# Minibinder edits against a Streptomyces NAD-dependent epimerase/dehydratase family protein

Target sequence: MHPVSVYANTKVWGEHQTALALSGRDDSYAVVRYFSVYGEPQVVKEDSHSWVVAWYGMRAALGLPLPLNGGGKQVRDFVHVDDIADATLLAALSPRAHRATLNVGTGRATSIREIADLVRLHHPEAALVHTPLPQGDPLGARAETTWMKEILRWEPAIGIEEGVQRYMRWLERTPQAIPGWLRPQSA

Starting binder sequence: MLKKLSKKSILEFLKNGEEEAELNAEPTSEEYENESEYEIVLLKADGKPDQPIPEEFTIPIYRRRKKS

In silico complex, binder last:
């Protein structure tokens, strides 16, 4: 269990909350923490693989193989952007969310391999290419969602299977969203 | 002129990689029986949504009552 990035972000977050409390503002606030966000019209920035649904979706659409580091055993709690938007709206409007910090996620851990398999439902011809597991790569985490459900009276509606299919259908309709740098033959 | 708080405006904020959005909220529920509008400010605490720390993003949501 190696949540190094999460620990560092938590400390910076605590300092930010302290600065907000000391600002002398008398307004209310809420905080939404959300996990691996995906969904249309998300695109991949060059040299970034943090958006794996978009990364695999676009590679598959281009006929490129899908790399799996260490078999893709790493997990994330993938939350569709539409669900994040609903949770954010509810948090902004709800008096129960005042001074609350809410973890917004599905509570489900989904492996990178599962994402690749879901993308391959749309593109069965996309090859999986197995690569060595990077040293020290974290295995991942899932959201603890008890307070989210209590405060918002809500839970995410879009499971990963549906969410990936929605993204792939959007990408099929919107091939111009695929950035030129990802096209190794024409870039 | 502030955009209204809505699912659409939140999606624009999330999907465009914006660091801040200021949105106008009207009281539409009996839970918000104040006579003034809210201003909602969304901030991205980490400032760079595509960095290689993909497990958590944090959005502070400030709610400011507007004087009528």
């Amino acid at each position: 269990m190696h949540p190094v990035s999460v620990y560092a972000n938590t400390k910076v977050w605590g300092e930010h909350q302290t600065a907000l409390a000391l600002s002398g503002r008398d307004d209310s606030y809420a905080v939404v923490r959300y996990f691996s966000v995906y969904g249309e019209p998300q695109v991949v920035k060059e040299d970034s693989h943090s958006w794996v649904v978009a990364w695999y979706g676009m590679r598959a659409a281009l006929g490129l193989p899908l790399p799996l580091n260490g078999g893709g055993k790493q997990v994330r709690d993938f939350v569709h952007v539409d669900d994040i938007a609903d949770a954010t709206l509810l948090a902004a409007l709800s008096p129960r969310a005042h001074r609350a910090t809410l973890n917004v996620g599905t509570g489900r851990a989904t492996s990178i391999r599962e994402i690749a398999d879901l993308v391959r439902l749309h593109h069965p011809e996309a090859a999986l290419v197995h690569t060595p597991l990077p040293q020290g790569d974290p295995l991942g985490a899932r959201a603890e969602t008890t307070w989210m459900k209590e405060i918002l009276r809500w839970e995410p509606a879009i499971g990963i299977e549906e969410g990936v299919q929605r993204y792939m259908r959007w990408l099929e309709r919107t091939p111009q969203a695929i950035p030129g740098w990802l096209r190794p033959q024409s870039a | 002129m502030l955009k209204k708080l809505s699912k659409k405006s939140i999606l624009e904020f999330l999907k465009n990689g914006e660091e801040e959005a200021e949105l106008n909220a009207e009281p539409t529920s009996e839970e918000y029986e104040n006579e003034s509008e809210y201003e909602i400010v969304l901030l991205k605490a980490d400032g760079k949504p595509d960095q290689p720390i993909p497990e958590e993003f944090t959005i502070p949501i400030y709610r400011r009552r507007k004087k009528s």

All structures and effects described here came from a predictive model, and no binding was measured.

## Q51E

The binder's Q51 sat in a loop, with no lasting target contact. Given Q51E, the model expected improved binding, and this mutant became the running best.

E51 packed against the target's K45 and W51, and the binder's E55 gained backbone hydrogen bonding with target S36. A negative charge beside the lysine probably helped seat the loop.

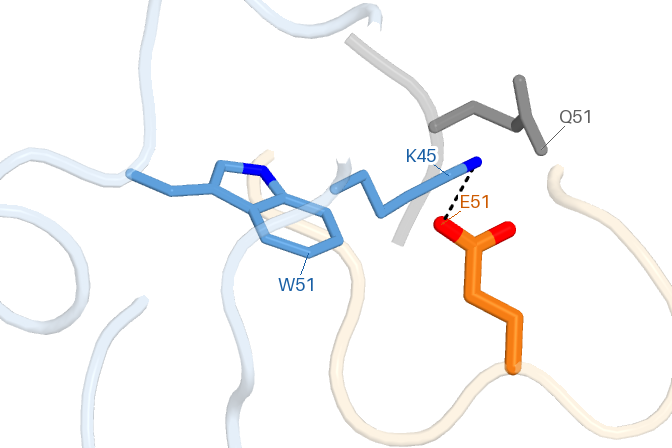
Q51E beside target K45 and W51, with the old side chain gray, the new one orange and target residues blue. Each close-up shows one of several predicted models, with close polar atoms joined by dashes; the text goes by what most predictions agree on, which may be fewer bonds.

## I10E/L42A

The binder's helix residue I10 lay against target A85, T88 and L89, and its strand residue L42 against T88. Introducing I10E/L42A brought a steep decline in predicted binding, and both edits were dropped.

No reliable pose emerged. Placing a charge on a largely nonpolar patch and shortening a leucine could each have been costly.

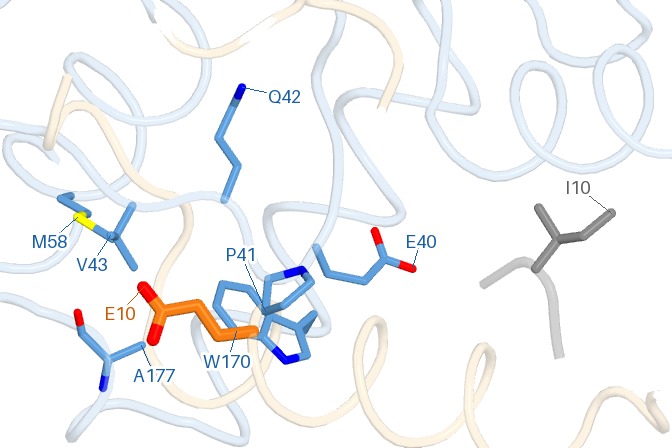
I10E, with target E40, P41, Q42, V43, M58 and W170.

## L11P/I59Y

The binder's helical L11 touched target V81 and A85. Its strand residue I59 paired with the backbone of target V32 and rested on Y34. In the L11P/I59Y mutant, the modelled hold on the target was much weaker, so neither edit was kept.

The model could not place the binder with confidence. Proline may have disrupted the helix, or tyrosine may have been too bulky beside the paired strands.

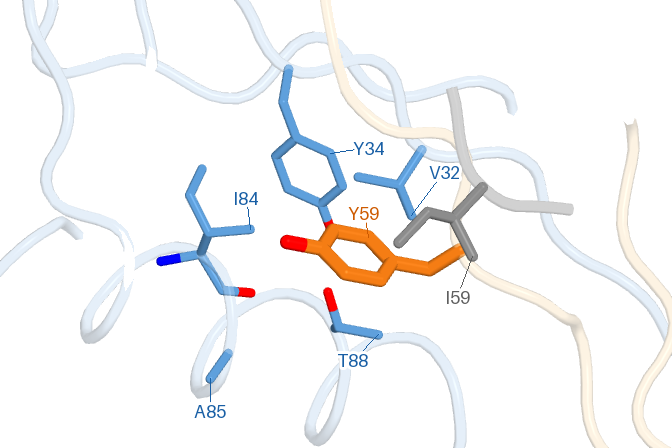
I59Y, with target V32, Y34, I84, A85 and T88.

## K7E

K7, in the binder's helix, packed on target D82, A85 and D86 and formed a salt bridge with D86. Relative to the running best, K7E made a far poorer predicted binder and was discarded.

There was no dependable pose. Reversing the charge next to two aspartates probably turned attraction into repulsion.

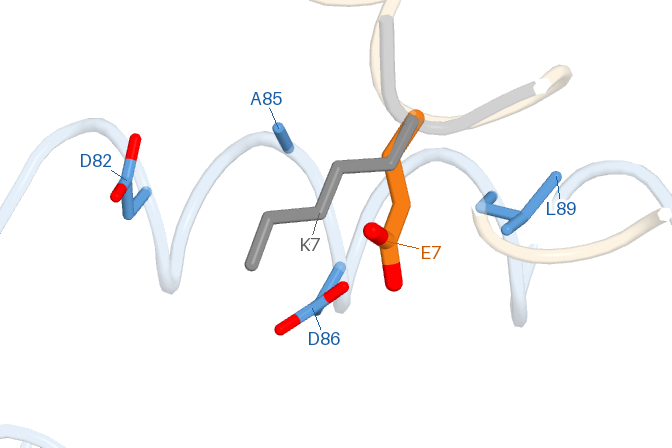
K7E, with target D82, A85, D86 and L89.

## P60T/Y62F

On the binder's last strand, P60 grazed target A30 and V31, while Y62 hydrogen-bonded to T18 and packed on T18, L22 and Y29. The computed verdict on P60T/Y62F was an improved binder, and both edits were carried forward.

T60 brushed target A19, A30 and V31, and F62 packed on A19 and Y29. Threonine suits a strand better than proline does, which may have steadied the pairing, though the edits were made together.

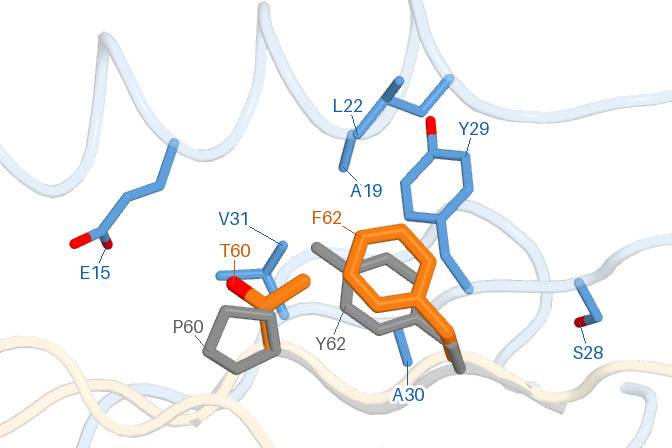
P60T and Y62F, with target E15, A19, L22, Y29, A30 and V31.

## S29D/Y32F/G47A

Of these binder loop residues, only Y32 had a steady contact, with target P95. With S29D/Y32F/G47A, predicted binding stayed about where it was, and the running best stood.

F32 still touched P95, and D29 and A47 made no steady contact. The binder's F57 and T60 picked up target I84 and H16 respectively, while its L5 lost A92. Keeping a ring at position 32 apparently preserved the local packing.

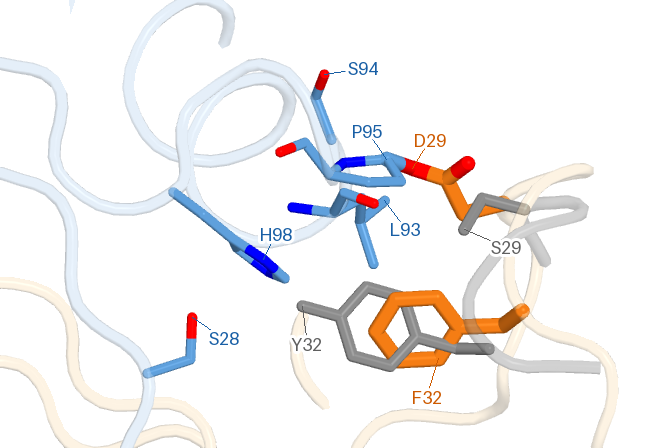
S29D and Y32F, with target S28, L93, S94, P95 and H98.

## A45T/K48P

The binder's strand residue A45 only skimmed target E15, and its loop residue K48 had no steady partner. Given A45T/K48P, the model expected better binding, and this became the running best.

Neither new residue held a target contact, but the binder's E51 gained a salt bridge with target K45. The benefit may have been indirect, with threonine favoring the strand or proline stiffening the loop leading to E51.

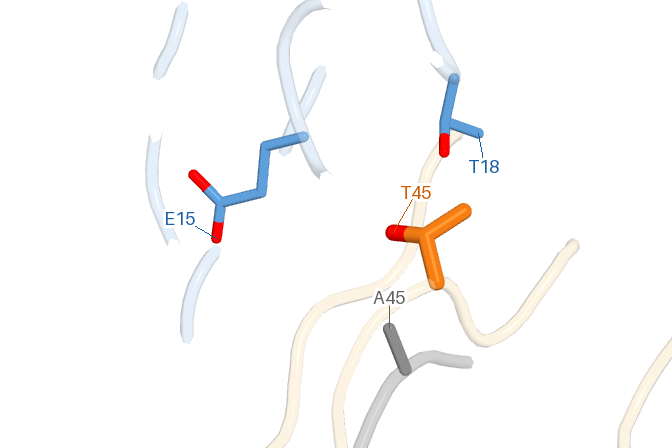
A45T, with target E15 and T18.

## L42T/E55N/R63T

The binder's L42 lightly touched target T88. Its loop residue E55 bonded to the backbone of S36 and V37, packed on S36, S50 and W51, and formed a salt bridge with R76. Its strand residue R63 paired with and packed on S28 and hydrogen-bonded to the A92 backbone. Introducing L42T/E55N/R63T produced a large predicted decline, and the edits were set aside.

The pose shifted. T42 had no steady contact, N55 merely brushed target F35, and T63 kept hydrogen bonds only to S28. The binder's E51 also lost target K45. Shortening the charged residues at both ends of the pairing segment probably loosened it, though no single edit could be blamed.

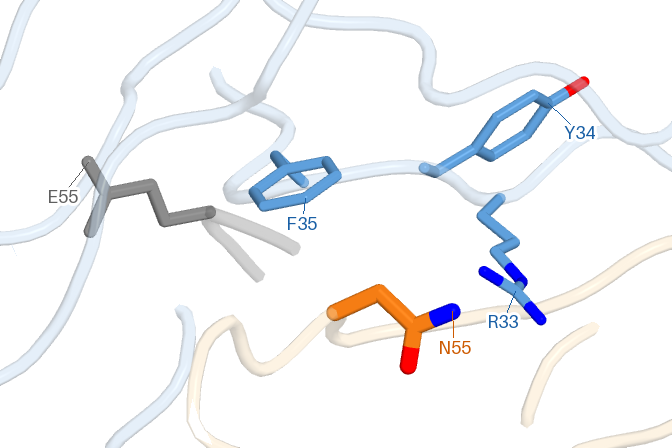
E55N, with target R33, Y34 and F35.

## I10M/L11S/F62T

The binder's I10 and L11 together covered target V81, A85, T88 and L89, while F62 lay against L22, S23 and Y29. In the I10M/L11S/F62T mutant, the predicted hold was far weaker, and the running best was retained.

No trustworthy pose was found. Small polar residues replaced nonpolar ones on both helix and strand, which plausibly removed too much packing.

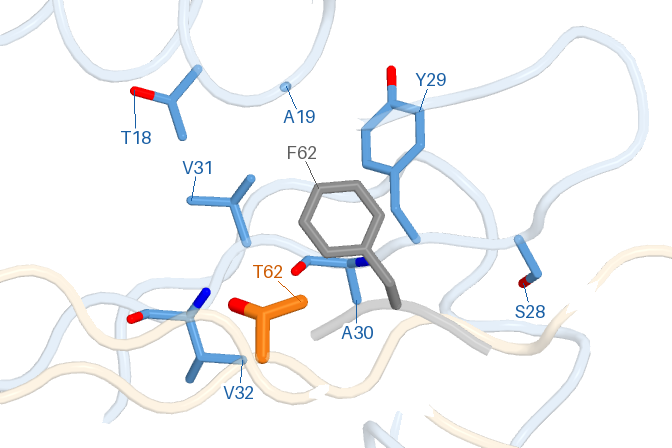
F62T, with target T18, A19, S28, Y29, A30 and V31.

## F62Y

The binder's F62 rested on target L22, S23 and Y29. Relative to the running best, F62Y gave a roughly equivalent predicted binder, and phenylalanine stayed.

Y62 hydrogen-bonded to target H16 and packed on H16 and Y29. Either ring seemed adequate, suggesting that the earlier gain from P60T/Y62F owed more to threonine, although the background had since changed.

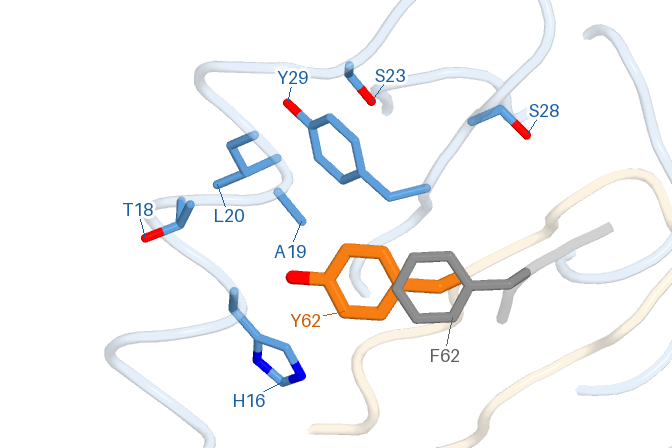
F62Y, with target H16, T18, A19, L20, S23 and Y29.

## K15E/T60I

The binder's helical K15 packed on target P41, and T60 made glancing contact with A30 and V31. The model's verdict on K15E/T60I was an impaired binder, so neither edit was adopted.

E15 still touched P41, I60 packed on target T18 and A19, and the binder's I61 gained V32. However, its E51 lost packing on target K45 and its E55 on W51. Those loop losses may have outweighed the gains, but the contacts did not show which edit caused them.

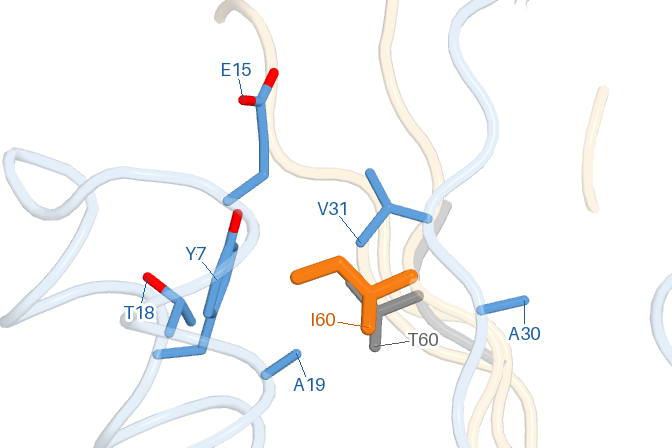
T60I, with target E15, T18, A19, A30 and V31.

## I10H/L11M/T45Q

The binder's I10 sat on target A85, T88 and L89, and L11 on V81 and A85, while T45 had no steady contact. With I10H/L11M/T45Q, predicted binding fell sharply, and the mutant was abandoned.

The pose moved. H10 only grazed target Y34, I84 and T88, M11 packed on V37, P41, Q42 and V81, and Q45 remained unengaged. Despite new contacts elsewhere, the binder's K7 lost its salt bridge to target D86 and its L5 lost L93. The helix seemed to have slipped from its seat, perhaps because histidine fitted the nonpolar patch poorly.

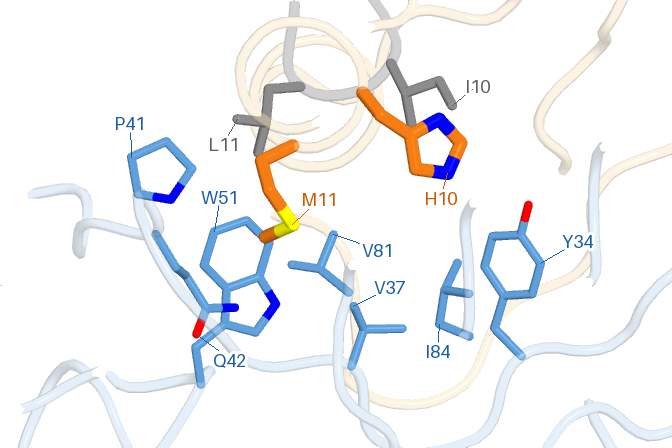
I10H and L11M, with target Y34, V37, P41, Q42, V81 and I84.

## I53R/F62S

The binder's loop residue I53 packed on target P41, Q42 and V81, with a backbone hydrogen bond to Q42. Its F62 touched L22, S23 and Y29. Given I53R/F62S, the model expected diminished binding, and the running best was unchanged.

R53 came close to the like charge of target R76, S62 barely reached S28 and Y29, and the binder's E51 lost its bridge to target K45. Repulsion and lost packing may both have contributed.

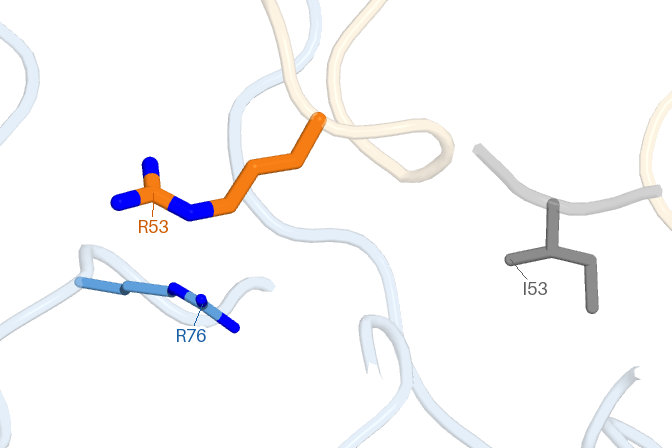
I53R, with target R76.

## L5Q/K7L/E51D

The binder's loop residue L5 packed on target L89, A92 and L93. Its K7 formed a salt bridge with D86, and its E51 with K45. Introducing L5Q/K7L/E51D led to a large drop in predicted binding, and none of the edits was kept.

Q5 had no steady contact and L7 touched only target A85, whereas D51 retained both the salt bridge and the packing on K45 and W51. That pointed to positions 5 and 7 as the likelier causes.

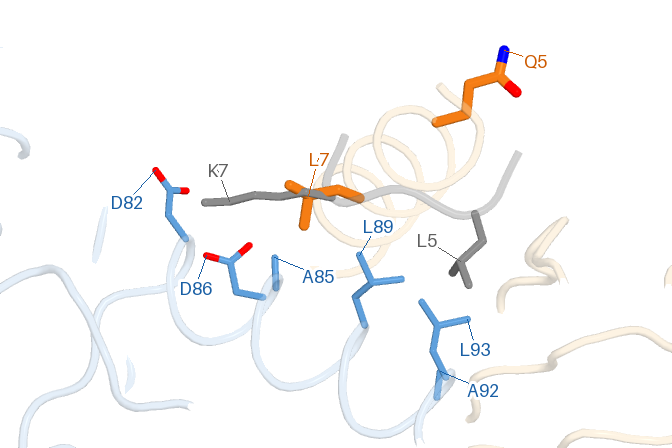
L5Q and K7L, with target D82, A85, D86, L89, A92 and L93.

## S6T/Y32F/D50G

Among these binder loop residues, S6 brushed target L89, while Y32 and D50 by now had no steady contact. In the S6T/Y32F/D50G mutant, the modelled hold was stronger, and all three edits were kept.

The edited positions gained no contacts. Elsewhere, the binder's E37, Y38 and V41 picked up target P95, S28 and A92 respectively, while its I40 lost A92 and its F62 lost Y29. These exchanges did not clearly explain the improvement.

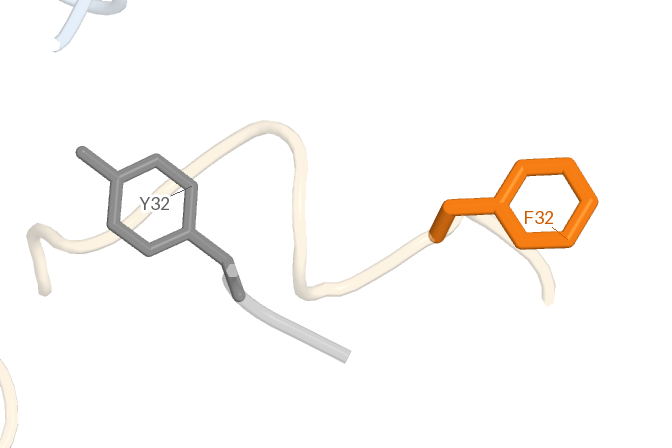
Y32F, with no target residue near enough to be drawn.

## The resulting design

The overall best carried S6T/Y32F/A45T/K48P/D50G/Q51E/P60T/Y62F. It had a confidently modelled interface and was predicted to bind far better than the starting design.

Final binder sequence: MLKKLTKKSILEFLKNGEEEAELNAEPTSEEFENESEYEIVLLKTDGPPGEPIPEEFTITIFRRRKKS

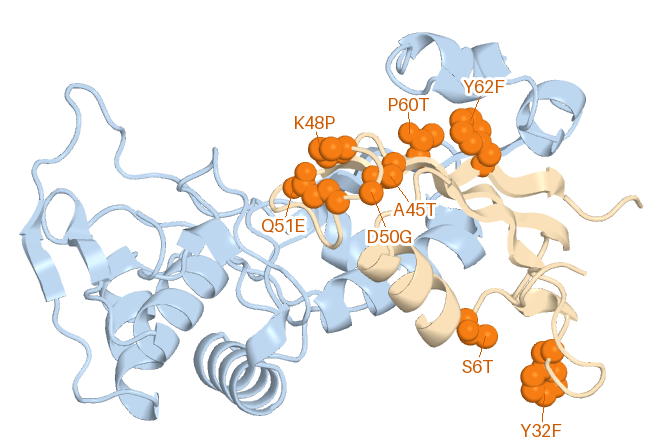
The whole final complex, with the target pale blue, the binder pale orange and side chains changed from the start as orange spheres.

## What the target wanted from a binder

The predictions favored nonpolar side chains at binder L5, I10 and L11, covering the target surface from V81 to L93, and a positive K7 beside target D82 and D86. Every mutant that altered this group fared much worse, although only K7E was tested alone.

They also favored an intact strand, with binder F57, I59, I61 and R63 pairing along target Y34, V32, A30 and S28. Threonine at binder position 60 and an aromatic ring at 62 suited this strand, and the long R63 reached the target backbone around A92.

In the preceding binder loop, the model preferred acidic residues at 51 and 55, facing target K45 and R76, and nonpolar I53 against P41 and V81. The changes to avoid appeared to be like charges near target D86 or R76, polar residues or proline on the helix's packing face, and shorter side chains at binder positions 55, 62 and 63. All the predicted gains came from editing loop and strand positions while leaving the main anchors in place.